# Nanobody variants against a bacterial MerR family transcriptional regulator

Target, a MerR family transcriptional regulator: MPGVDGGTGSADAPHIPDKMFYKISDAVSIAGVEAHVLRYWETEFDELRPRKSQSGRRQYSRQDIENILEIKSLLYEEGFSISGAKKRLQKRKGVADGRDALIETLRHTKKGLKEILAILEV

Starting nanobody (binder), numbered sequentially: QVQLQESGGGLVQPGGSLRLSCAASGSISSINFMGWYRQTPGNQRELVATINNKGITYYADSLKGRFTISRENAENTVYLQMNSLKPEDTAIYYCKYEYFTRRGQLLPYWGQGTQVTVSS

Computed backbone of the complex, before any changes:
Amino acid sequence: MPGVDGGTGSADAPHIPDKMFYKISDAVSIAGVEAHVLRYWETEFDELRPRKSQSGRRQYSRQDIENILEIKSLLYEEGFSISGAKKRLQKRKGVADGRDALIETLRHTKKGLKEILAILEV
Amino acid sequence: QVQLQESGGGLVQPGGSLRLSCAASGSISSINFMGWYRQTPGNQRELVATINNKGITYYADSLKGRFTISRENAENTVYLQMNSLKPEDTAIYYCKYEYFTRRGQLLPYWGQGTQVTVSS
């Protein structure tokens, strides 16, 4: 009875609990982004449009949580401006094509090569 | 470089009112959020209220209805009107301005804080 665990948990992505709907407090806890920032992102990003319950509370879907995490990554990790992140997110949700993915890969490769070159020139 | 100065704190009786203001000095090209936080000894700073550059406000649930945040856009000044004050509102109140960098990071400026004491 070999317990074969072939998976390595190399994911650094935040854990998203399995729920039907997420409150704004859940989104804050999962994403590490304060509520007033999330409310602001709703006004900037069309892809983030949570439903409101009868009592007026926001109800985020799992897709909304994933969009929040992607927005955070684009802004804080990848260094996009708000307008750049809007365009990037719209391309992924509206029109997915391999050309845009290839271009992004080439940009990352170019950046990495430039960083290596800068190290070697020191 | 932005420096923030709070004013309007002090001692007030329960049921009284205070108006805090926070003014920024220095060159400010874009401020996305202005807000107030408060802190009691031994605790983390907690959000009181924010107002963003579109005029949208957010209040901590426990304070809704007694406190009103407003801003003067031309002067980048934020106000907190505090009514019906209770001893529980005793704290150091900090203003916080936040802005998005060109790279989309949200960075803060913090004021030095102003003491509000509600006591009979």

All structures and binding outcomes here are computed from models of the complex, not measured.

## F100L and L106P

This CDR3 variant is predicted to bind worse than the starting design. Binder F100 originally packs against target Y40 and I82, while L106 grazes V37 and Y76. The variant cannot be placed reliably, but losing an aromatic ring or constraining the loop with proline could each be costly.

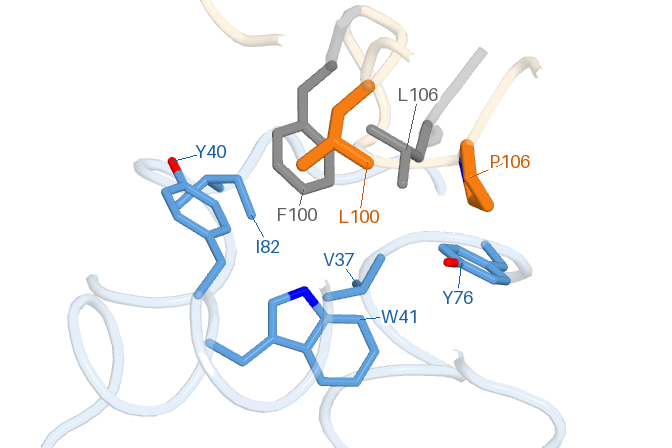
F100L and L106P near target V37, Y40, Y76 and I82, with old side chains gray, new ones orange and target residues blue. In every panel, a dashed line is a polar contact in that particular model; the description keeps to bonds found in a majority of the models.

## Q105Y and L106W

The pair scores below the starting design. Both CDR3 residues initially skim the target, Q105 at L75 and Y76, and L106 at V37 and Y76. Two large aromatics may crowd this edge, although the resulting pose is uncertain.

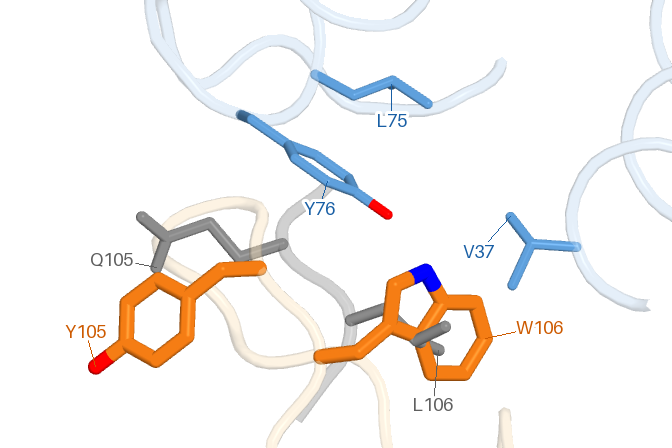
Q105Y and L106W near target V37, L75 and Y76.

## R103L and Q105Y

These CDR3 mutations are computed to be unfavorable. The binder gives up the arginine that rests on target G79 and again carries tyrosine at 105. Without a dependable pose, neither mutation can be singled out.

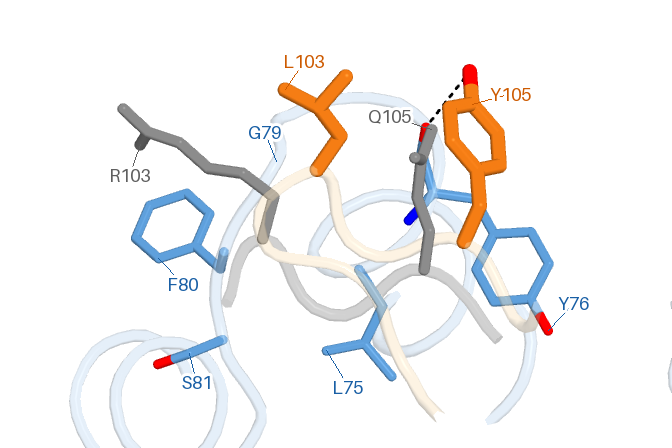
R103L and Q105Y near target L75, Y76 and G79.

## R103E and G104D

This variant is predicted to bind worse, so the starting design remains the current lead. Binder G104 originally forms a backbone-to-backbone hydrogen bond with target F80. Aspartate may hinder that approach, and adjacent acids may repel each other, but no reliable placement emerges.

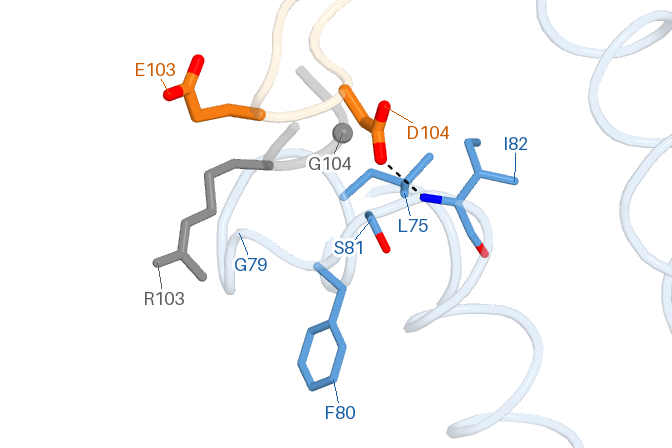
R103E and G104D near target G79, F80 and S81.

## Q105G and P108G

The two CDR3 glycines score above the starting design, and the variant becomes the current lead. Binder G105, like the glutamine, only brushes target L75 and Y76, and position 108 makes no lasting contact either way.

The pose shifts, however. Binder I31 now packs against target Y40 and I82, and binder I56 against T43. Binder K54 loses its packing and hydrogen bond with T43, and binder K96 its salt bridge to E34. A more flexible loop may permit this reseating.

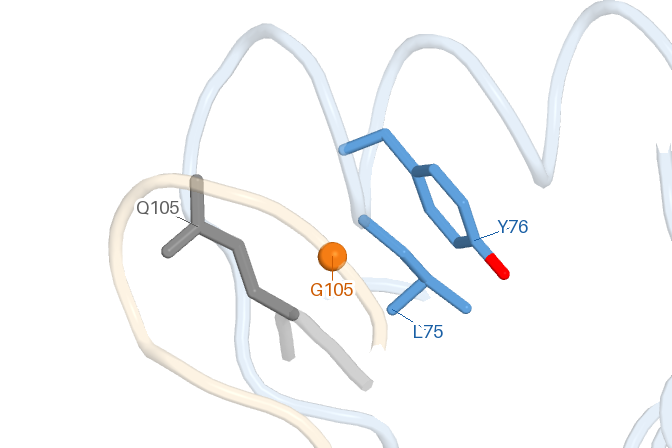
Q105G beside target L75 and Y76.

## S29F and R102H

This variant is predicted to bind better and takes over as the current lead. Binder position 29, in CDR1, has no persistent target contact before or after. In CDR3, H102 grazes target G79 and S81, where arginine grazed G79. These marginal contacts do not explain the gain.

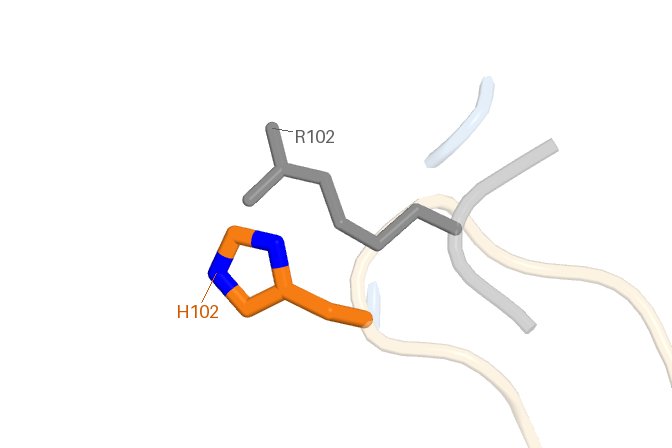
R102H, with the old binder laid onto the new pose and no target residue close enough to draw.

## Y58H and L106W

The combination scores far below the current lead and yields no trustworthy pose. Binder Y58, in CDR2, had packed against target A35, H36 and R39, a patch that the smaller histidine may cover poorly. Tryptophan at 106 features in a second unfavorable pair.

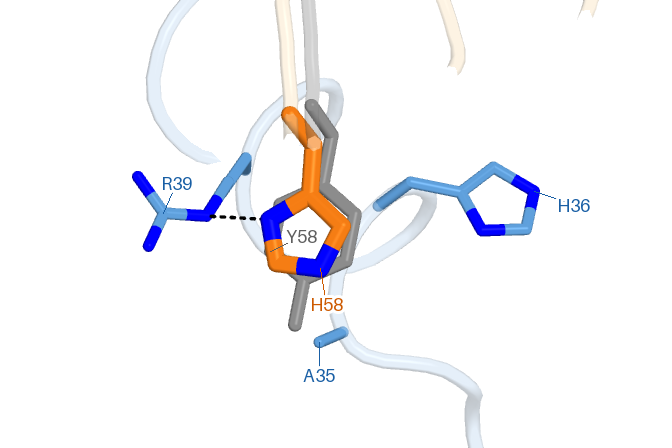
Y58H near target A35, H36 and R39.

## F33E and R103Y

These mutations are computed to be strongly unfavorable. In the current lead, CDR1 residue F33 lies against target H36, V37 and Y40, while R103 only skims L75, G79 and F80. The variant's placement is unresolved, but a carboxylate probably suits the largely nonpolar site of F33 poorly.

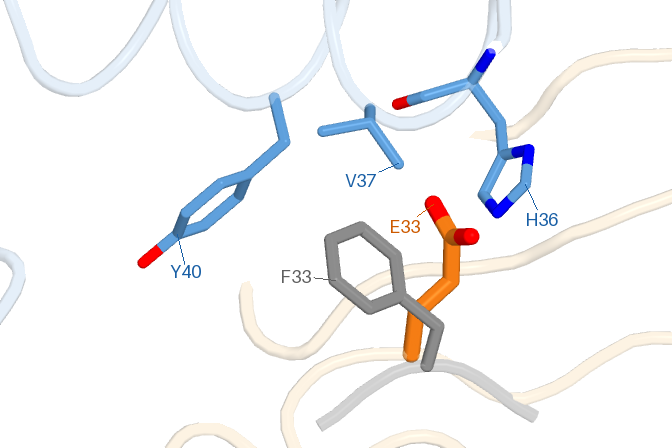
F33E near target H36, V37 and Y40, with the variant laid onto the earlier pose.

## N52Y and G104N

The variant is predicted to bind worse than the current lead. In CDR2, Y52 packs against target Y40, which asparagine only grazed. Light contact at binder position 104 moves from target L75, G79 and F80 to L75 and Y76. Binder F33 and F100 lose packing on target V37 and Y76, respectively, and the salt bridge from binder K54 to target E44 breaks. These losses appear to outweigh the local gain.

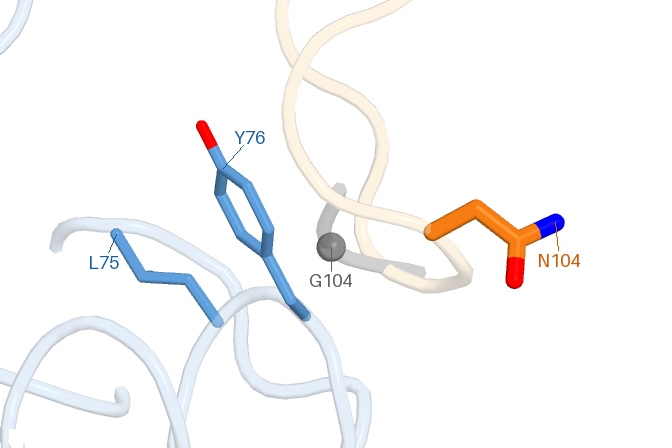
G104N beside target L75 and Y76, with the old binder laid onto the new pose.

## R103S and G104N

This pair scores far below the current lead, with no credible pose. Both original CDR3 residues lightly touch target L75, G79 and F80. Glycine may allow a turn or close approach that asparagine disfavors, though the serine could also contribute.

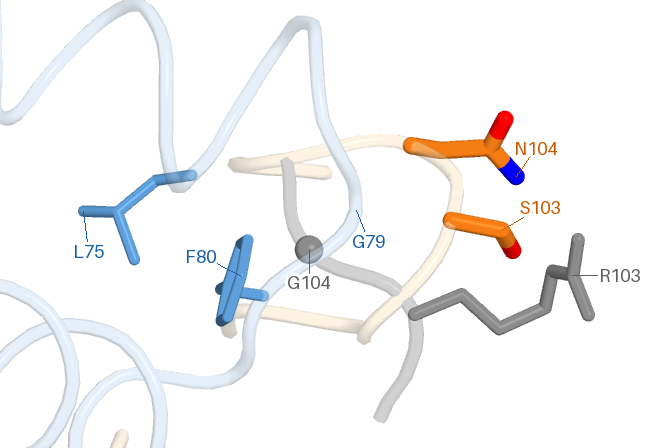
R103S and G104N near target L75, G79 and F80, with the variant laid onto the earlier pose.

## F100Y and H102G

The mutations are computed to be favorable, and both carry forward. Binder F100 had packed among target Y40, W41, L75, Y76 and I82. Y100 hydrogen-bonds to W41 and keeps the other packing, while G102, like histidine, just brushes G79 and S81. Binder framework residue L47 gains packing on target H36. Tyrosine plausibly helps by adding a polar partner while preserving the ring, but its effect is not isolated.

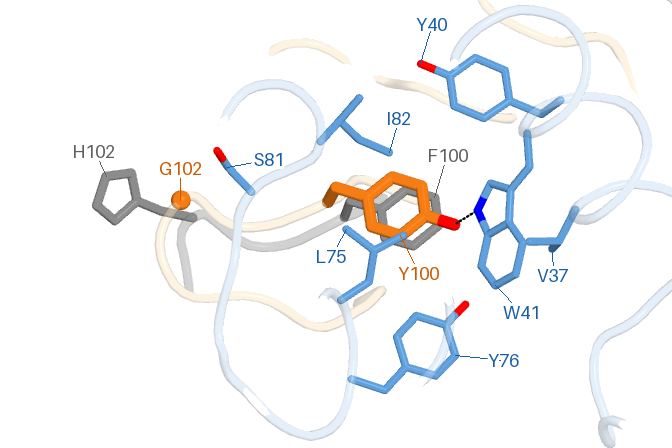
F100Y and H102G near target Y40, W41, L75, Y76, S81 and I82.

## N32F and K54Y

This variant is predicted to bind much worse. In the current lead, CDR1 residue N32 hydrogen-bonds to target Y40, while CDR2 residue K54 packs against and hydrogen-bonds to T43 and forms a salt bridge with E44. The aromatic replacements probably cannot reproduce these polar interactions, although their placement is uncertain.

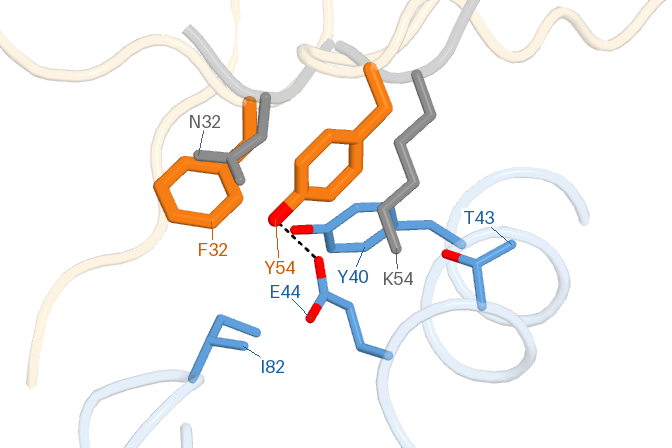
N32F and K54Y near target Y40, T43 and E44.

## N52K and G104P

The pair is computed to be highly unfavorable and has no well-defined pose. Lysine introduces charge where binder N52 packed against target Y40. Proline removes the backbone NH and restricts CDR3 beside target L75, G79 and F80. Either could be disruptive.

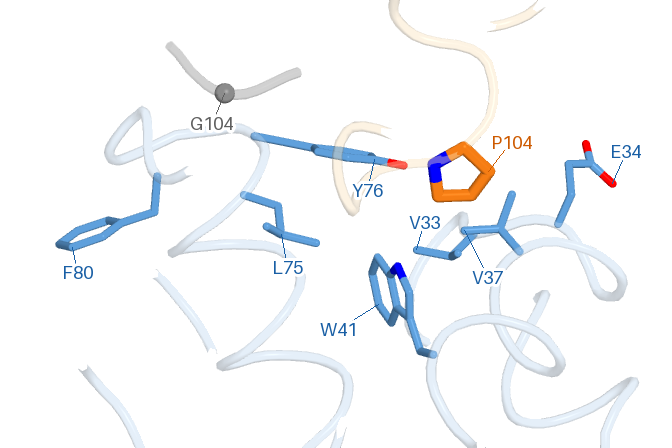
G104P near target L75, Y76 and F80, with the variant laid onto the earlier pose.

## N32Y and T50L

This variant scores below the current lead. Binder Y32 loses asparagine's hydrogen bond to target Y40, and L50 in CDR2 packs on H36 as threonine did. Binder F33, L47 and K54 lose packing on target V37, H36 and T43, respectively, suggesting that the added bulk disturbs neighboring contacts.

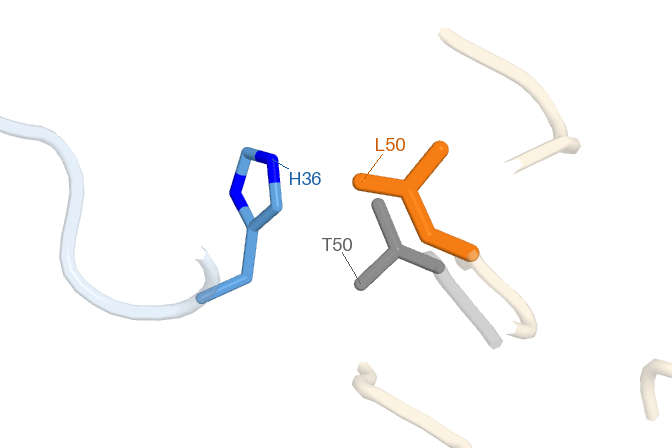
T50L beside target H36.

## N52L and I56T

These CDR2 mutations are predicted to improve binding, and both are kept. Binder L52 packs against target Y40 as asparagine did, perhaps offering a better nonpolar match, while T56 gives up a faint contact with T43. Binder I31 gains packing on Y40, and framework Y37 packs against and hydrogen-bonds to target E34. Binder N32 and K54 lose hydrogen bonds to target Y40 and the T43 backbone, respectively, and F33 loses packing on V37.

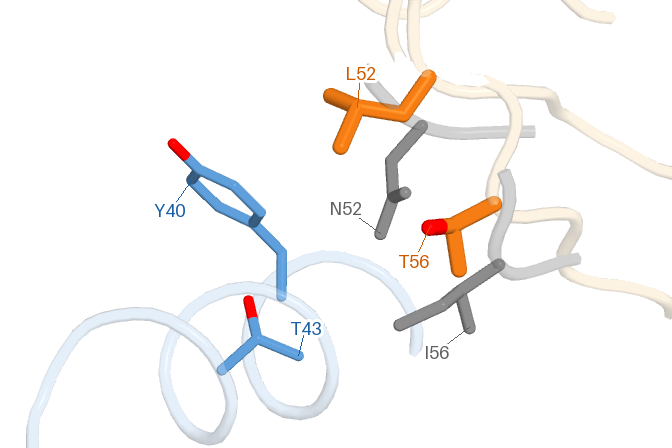
N52L and I56T near target Y40 and T43.

## Final design and target preferences

The best design carries S29F, N52L, I56T, F100Y, R102G, Q105G and P108G. It is predicted to bind far better than the starting nanobody, with moderate confidence in the modeled interface.

Final sequence: QVQLQESGGGLVQPGGSLRLSCAASGSIFSINFMGWYRQTPGNQRELVATILNKGTTYYADSLKGRFTISRENAENTVYLQMNSLKPEDTAIYYCKYEYYTGRGGLLGYWGQGTQVTVSS

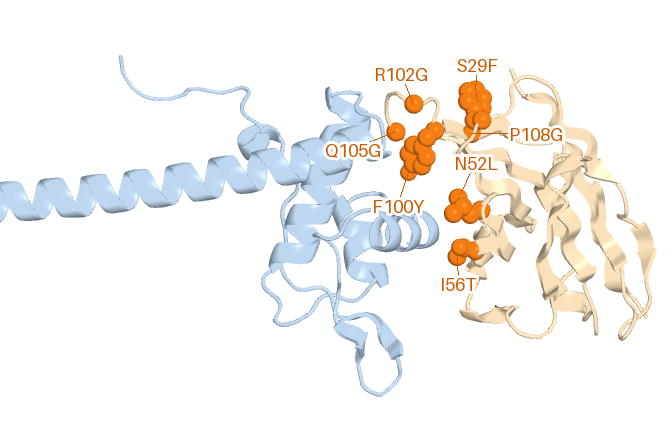
The final complex, with the target pale blue, the binder pale orange and side chains differing from the start as orange spheres.

The predictions favor nonpolar and aromatic cover for the target's helical residues. Binder I31, F33, L52 and Y100 surround target Y40, while F33, L47, T50 and Y58 pack against H36. Y58 also covers R39, and Y100 reaches I82. Hydrogen bonds link binder Y100 to target W41, Y37 to E34, and E98 to H36, although E98 lies near the like-charged E34.

In CDR3, the models favor glycine at 104 and 105, whose backbones bond to those of target G79 and F80, and of L75, respectively. Binder R103 rests on G79, and L106 makes a backbone hydrogen bond with Y76.

Because all mutations come in pairs, the cautions are tentative. The predictions disfavor replacing binder R103 or G104, charge at 33 or 52, shrinking the rings at 58 or 100, aromatics at 32, 54 or 105, leucine at 50, and tryptophan or proline at 106.